Substitutions in a helical minibinder against a bacterial NUDIX hydrolase

The binder covers a mixed surface on a bacterial NUDIX family hydrolase, where strands, loops and helices present aromatic side chains among acidic and basic ones.

Target sequence: MGKNAQQKTTVLREFSSGGVVYEKFKIPDSRFEFRWLVRSTTPSTLFPEKYWTLPKGWLDDESEGIPGPMASGIKKADEKTLRETALREVREEGGVEAKIVGKIGTSTFFYTHPARGKIMKFVTFYLMEYLRNLPEGFDGETSEVAWLAYDEAYKRLSFTKEKEILKKAKDLQ

Starting binder, with 66 residues in three helices: MKLTIAERARELRERDERIERLRRELEAQGFATEAEKRRDPTYRRQARIVRRAEDLLSDRQADLQQ

A model of the two together, with the target as the first chain:
């Protein structure tokens, strides 16, 4: 095979953002109880199982299923884009409107893409307070939404990296 | 009682191959222009399915690396 240093030595990058949404409830003695939003994926022929995740997605799309310039790292995204994406994904996958109250952090990990090779993925999460349910609900990417106490949400989430983000979110409260 | 680490890695590789196959089939569809392809409802639905499978694969792979 002919050599091309860019093909073999370059780790591609991928950028997403999402939200950790809480709703707080006043309970007796002027204390608050919190519920946390988690959502399940819609089964497909490629993945027939349900997975419980936080709402998140690519910064932009070139088209459905193809990452845009910011999601692929060709164009640098600013904080405004990260926040707008997080809110959009919470609306679409969670079916709710929320407001950002803080930045939690960025989950970073590698994965191997079938056609593109090794990718470093960055997912930035924002802490959000629930405002209202959207009349249209969540989109077809989500099969269920649950509002759970912290311990139940932590157990319910399918992926360790997202459990870590939820823990950081709780610690900010 | 469940899949071993090696069996999970093999299962992920098999899904990886299925995703790549579907991605290639999606890209091979004969449209006159990229703009026409991106507006096509069937292409868009299939592209979304592949995108979500790729997102799940990335999360599954990250968990195995723990």
């Amino acid at each position: 095979m002919g050599k091309n240093a860019q093909q073999k030595t370059t780790v591609l990058r991928e950028f997403s953002s999402g939200g950790v949404v809480y709703e707080k409830f006043k309970i007796p003695d002027s204390r608050f109880e919190f519920r946390w939003l988690v959502r399940s994926t819609t089964p497909s022929t490629l993945f027939p199982e349900k997975y419980w995740t936080l709402p998140k997605g690519w910064l932009d799309d070139e088209s459905e299923g193809i990452p845009g310039p910011m999601a692929s790292g060709i164009k640098k995204a600013d904080e405004k884009t990260l926040r707008e994406t997080a809110l959009r994904e919470v609306r679409e996958e969670g079916g709710v409107e929320a407001k950002i109250v803080g930045k939690i952090g960025t989950s970073t990990f590698f994965y191997t893409h079938p056609a593109r090779g090794k990718i470093m993925k960055f997912v930035t999460f924002y802490l959000m307070e629930y405002l209202r349910n959207l009349p249209e609900g969540f989109d077809g990417e989500t099969s269920e939404v649950a509002w759970l106490a912290y311990d139940e949400a932590y157990k319910r989430l399918s992926f360790t990296k997202e459990k870590e983000i939820l823990k950081k979110a709780k610690d900010l409260q | 009682m469940k899949l071993t680490i090696a069996e999970r890695a093999r299962e992920l590789r098999e899904r990886d191959e299925r995703i790549e196959r579907l991605r290639r089939e999606l890209e091979a569809q004969g449209f006159a222009t990229e703009a026409e392809k991106r507006r096509d409802p069937t292409y868009r639905r299939q592209a979304r399915i592949v995108r979500r499978a790729e997102d799940l694969l990335s999360d599954r792979q990250a968990d195995l690396q723990q």

All structures and binding outcomes here are computed rather than measured. Residues are the binder's unless assigned to the target, and each candidate modifies the incumbent, the best design so far.

If E to D at position 54 and D to E at position 63 are introduced, predicted binding weakens. The original third-helix residues hydrogen-bond to target H113 and T160 respectively, but the candidate cannot be placed reliably, leaving the cause unclear.

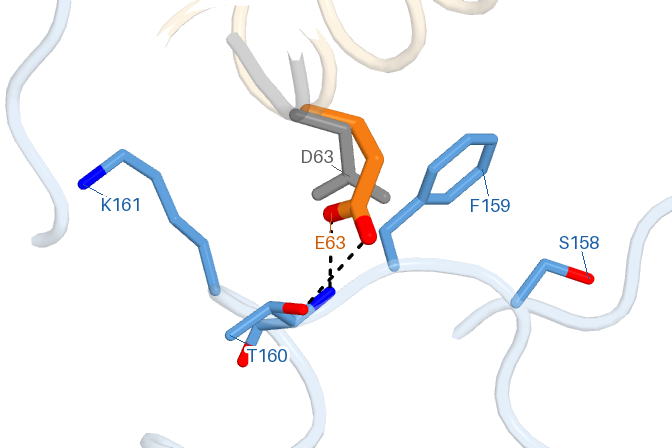
D to E at position 63 (old side chain gray, new orange) is shown with target F159 and T160 (blue). Each close-up shows one of several predicted models, with close polar atoms joined by dashes; the discussion ignores those that don't recur across predictions.

Applied to the incumbent, R to A at positions 18 and 60 with R to G at position 51 favors predicted binding, and all are kept. Links to target T45, Y51 and D61 disappear, while R52 gains salt bridges to target E89 and E92. Removing bulk may let the third helix settle against these acids.

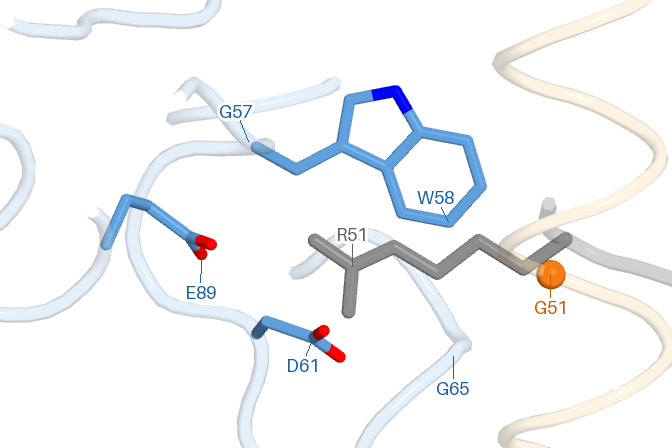
R to G at position 51 appears with target W58, D61 and G65.

Judged against this incumbent, R to Y at position 48 with Q to V at position 61 confers diminished predicted binding. Valine rests against target Y111, but neutral tyrosine cannot replace the salt bridges to target E64, D139 and E141, plausibly the greater cost.

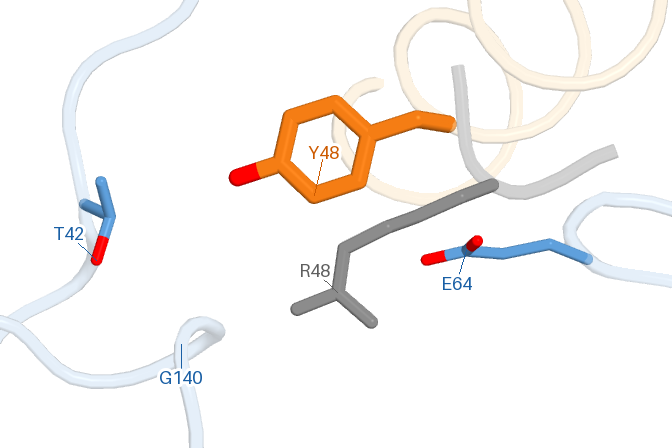
R to Y at position 48 is superposed near target E64 and G140.

R to I at position 8, D to Y at position 16 and D to S at position 59 are expected to leave the binder binding less tightly. Y16 hydrogen-bonds to target H113, apparently too little compensation for lost salt bridges to target E49 and K56.

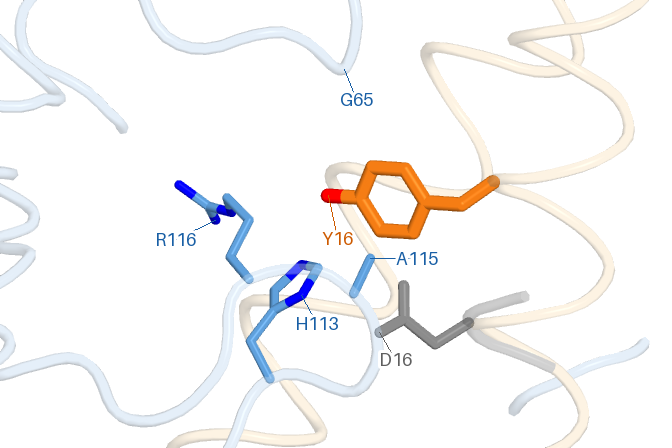
D to Y at position 16 is superposed near target H113 and A115.

By the model's reckoning, the candidate with D to N at position 16, E to I at position 27 and A to L at position 47 binds about as well as the incumbent, which stays. N16 still meets target P114, I27 lacks a steady partner, and leucine adds packing against target E64.

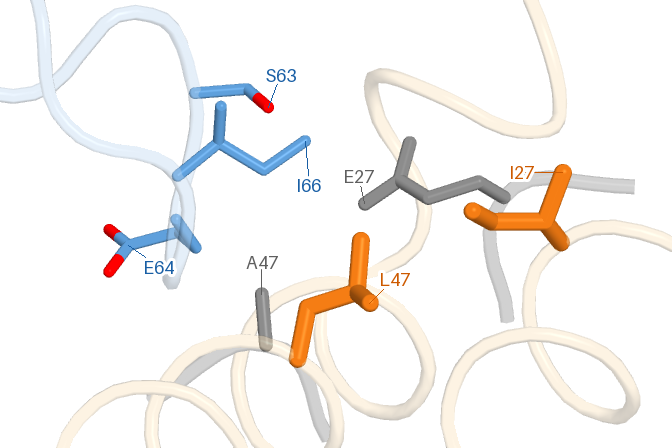
A to L at position 47 and E to I at position 27 appear with target E64.

Under D to L at position 16, Q to I at position 65 and Q to N at position 66, the modelled interface becomes neither stronger nor weaker, and none is retained. Leucine's added contact with target T112 may offset the shorter N66 withdrawing from target T160.

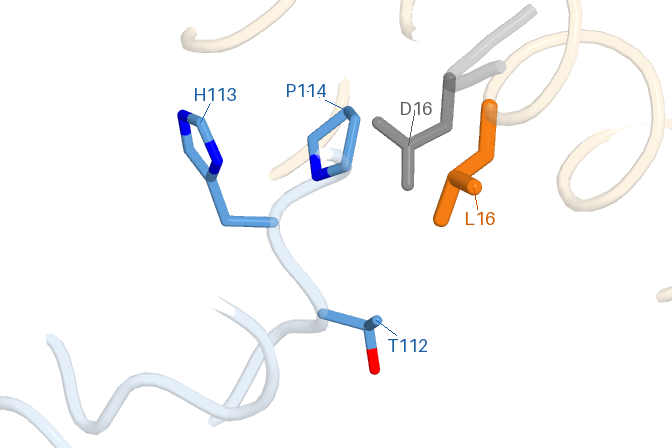
D to L at position 16 appears with target T112 and P114.

If L to F at position 22, A to I at position 62 and Q to K at position 65 are introduced, predicted binding weakens sharply. L22 and A62 lie against target L46 and F109, so larger replacements may crowd them, though no dependable structure confirms this.

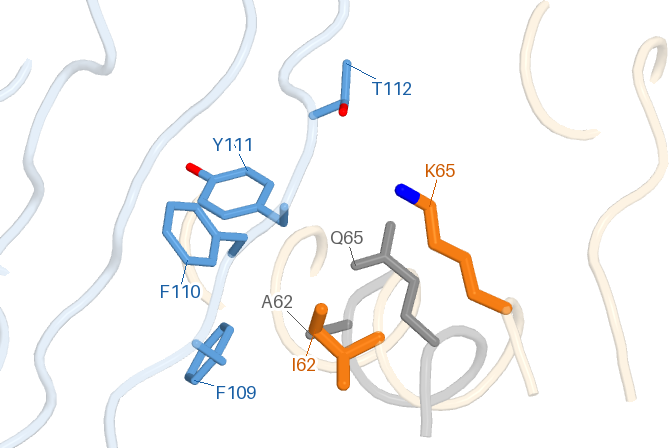
A to I at position 62 and Q to K at position 65 appear with target F109 and F110.

Applied to the incumbent, A to D at position 18 with D to E at position 63 favors computed binding, and both carry forward. D18 only grazes target L46. The longer E63 keeps its hydrogen bonding to target T160 and adds packing there, suggesting useful extra reach.

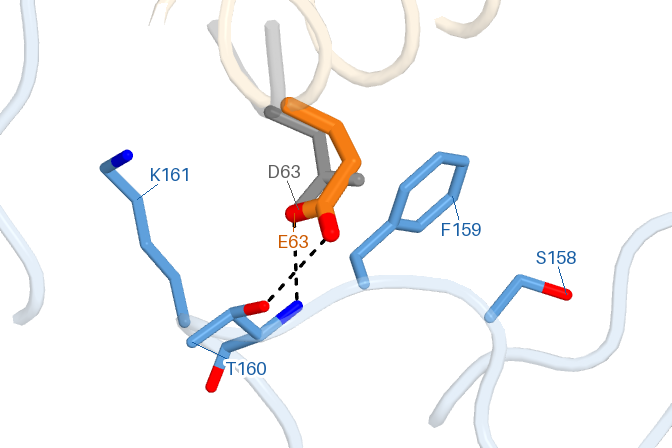
D to E at position 63 appears with target F159 and T160.

Judged against the new incumbent, R to D at position 13, E to Y at position 17 and A to N at position 62 confer essentially no predicted change and are set aside. The first-helix positions make no lasting target contact, and asparagine meets target F109 as alanine does.

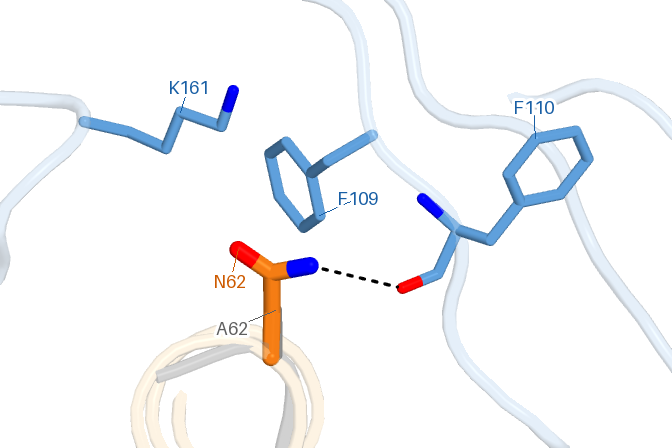
A to N at position 62 appears with target F109.

S to A at position 58 with A to N at position 62 is expected to leave binding about as tight, so the incumbent stands. Packing on target Y111 and F109 persists, and serine's lost hydrogen bond to target K121 seems dispensable.

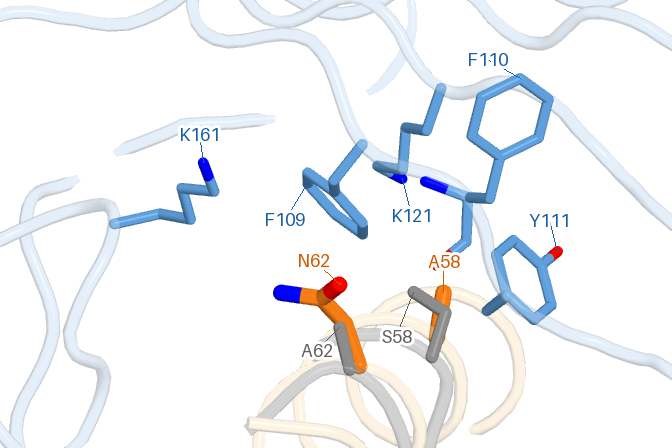
S to A at position 58 and A to N at position 62 appear with target F109, Y111 and K121.

By the model's reckoning, R to Q at positions 15 and 52 with S to A at position 58 makes a weaker binder. The glutamines form hydrogen bonds but forfeit salt bridges to target E49, E89 and E93. Since the previous candidate tolerates A58, lost charge is the likelier cause.

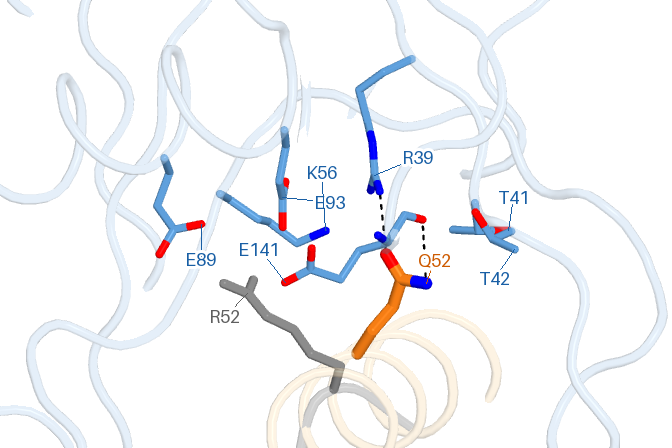
R to Q at position 52 appears with target E89, E93 and E141.

Under R to I at position 8 and R to A at position 38, the predicted interface becomes much weaker, with no trustworthy placement. Isoleucine cannot reproduce R8's polar bonds to target E49 and Y51. R38, in the second helix, only brushes target E62 and S63, but may also matter.

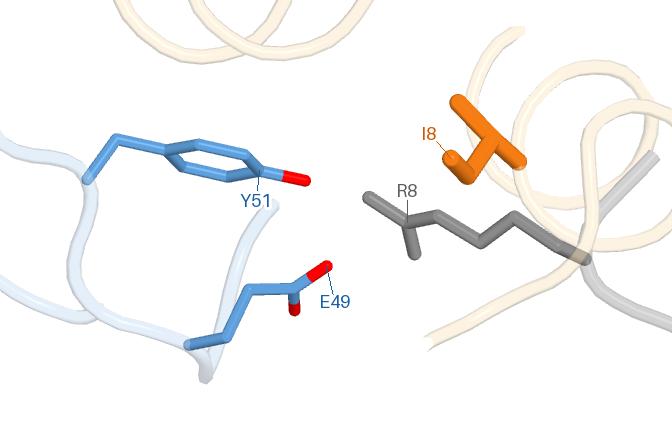
R to I at position 8 is overlaid on the incumbent's pose near target E49 and Y51.

If L to M at positions 12 and 56 and R to N at position 52 are introduced, computed binding weakens. Position 12 is peripheral, and M56 preserves leucine's contacts with target T41, F47, Y51 and F159. N52 loses the bridges to target E89 and E93, again implicating charge.

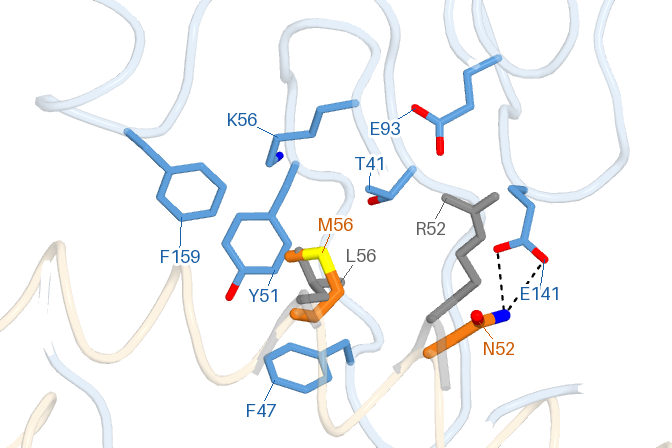
L to M at position 56 and R to N at position 52 appear with target F47, E93 and F159.

Applied to the incumbent, R to Q at position 52, L to P at position 56 and L to W at position 57 strongly disfavor predicted binding. The pose is unresolved, but beyond the lost charge, proline may distort the helix where both leucines meet target F47.

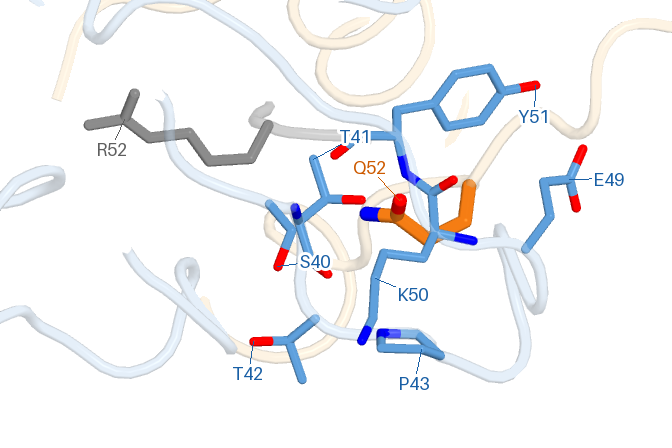
R to Q at position 52 is overlaid on the incumbent's pose with target T41 and Y51.

Judged against the incumbent, R to D at position 13 with E to Y at position 17 confers no appreciable change in modelled binding, and neither is kept. Both sites lack steady target partners before and after.

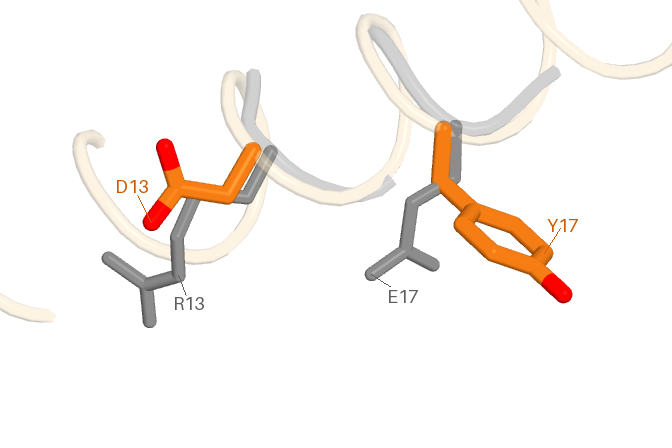
R to D at position 13 and E to Y at position 17 appear with no target residue nearby.

R to L at position 38 with Q to F at position 61 is expected to leave binding far looser. Q61 lies against target Y111 and hydrogen-bonds to the target T112 backbone. Phenylalanine may fit poorly there, but the pose is uncertain and losing R38 could equally be responsible.

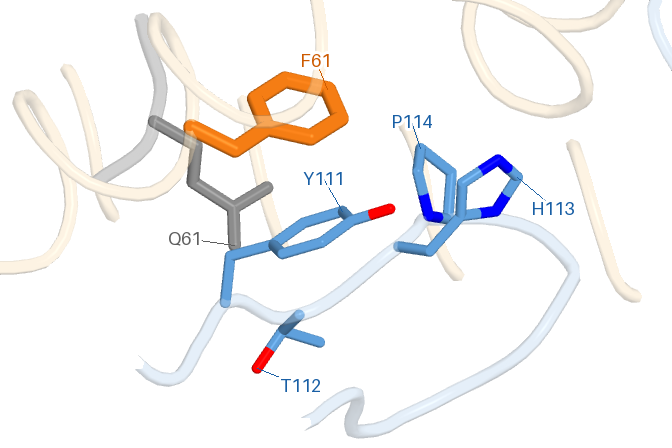
Q to F at position 61 appears with target Y111 and T112.

By the model's reckoning, D to S at position 16, L to F at position 57 and D to N at position 59 roughly match the incumbent, which remains. N59 sheds both attraction to target K56 and repulsion from target E162. Possibly compensating, D55 pairs with that lysine and F57 reaches target Y111.

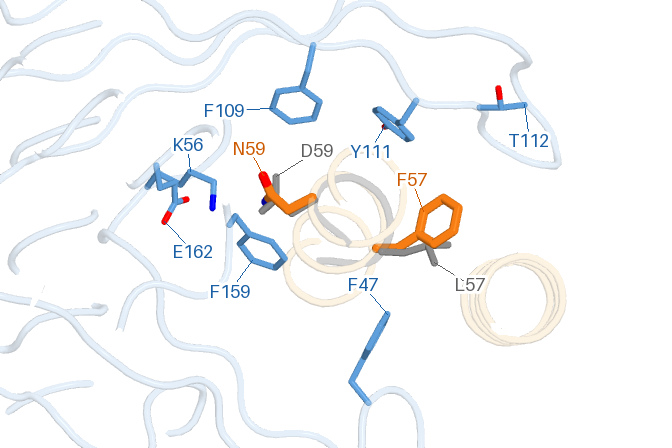
D to N at position 59 and L to F at position 57 appear with target K56, Y111 and E162.

Under D to G at position 16, E to D at position 54 and Q to K at position 61, the predicted interface becomes stronger, and all are adopted. Glycine largely releases target P114, while lysine preserves glutamine's contacts. The shorter D54 retains target H113 and R116 and adds packing on target W58. D54 and E63, unfavorable together in the first candidate, now coexist, suggesting that their surroundings matter.

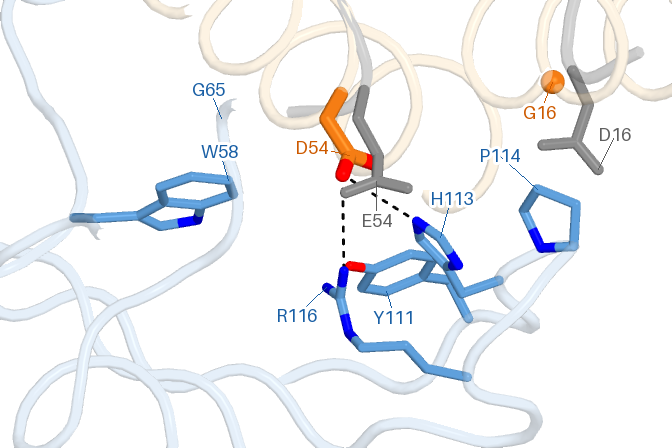
E to D at position 54 and D to G at position 16 appear with target W58, H113, P114 and R116.

If R to E at position 23 and D to S at position 54 are introduced, predicted binding weakens. E23 loses arginine's hydrogen bonds to the target backbone at E64 and G65, and neutral S54 loses target H113 and R116. Either loss could explain the decline.

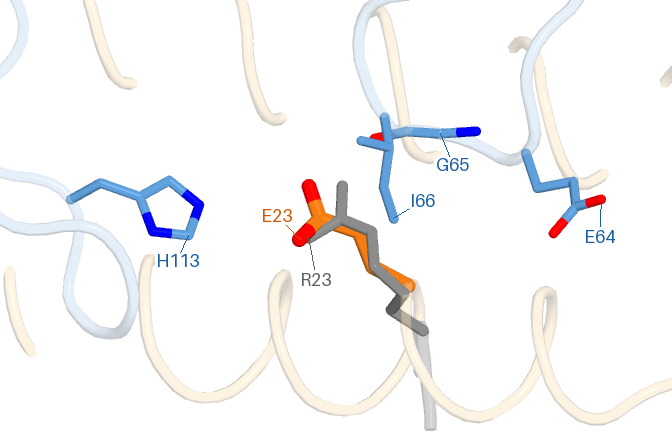
R to E at position 23 appears with target E64, G65 and I66.

The best design, predicted to bind far better than the start, carries G16, D18, G51, D54, A60, K61 and E63: MKLTIAERARELRERGEDIERLRRELEAQGFATEAEKRRDPTYRRQARIVGRADDLLSDAKAELQQ

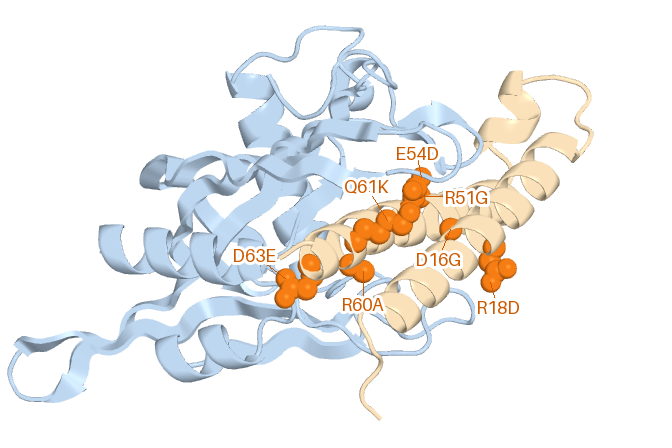
The final complex shows the target in pale blue, the binder in pale orange and substituted side chains as orange spheres.

The predictions favor a third helix that matches the target's charges while covering its aromatic residues. Arginines at positions 48 and 52 suit the acidic patch around target E92 and E141, while aspartates at 54 and 55 meet target R116, K56 and K121. Leucine at 56 packs among aromatic rings, a long polar side chain at 61 follows target Y111 and T112, and glutamate at 63 reaches target T160. In the first helix, arginines at 8 and 15 engage target E49, and R23 holds the backbone near target E64.

Small residues at 51 and 60 accompany a predicted gain, and positions 13 and 17 tolerate change. Although grouped substitutions leave individual effects uncertain, the predictions argue against neutralizing the retained arginines, including R38, and against proline at 56, hydrophobic replacements at 61, or added hydrophobic bulk at 22 and 62.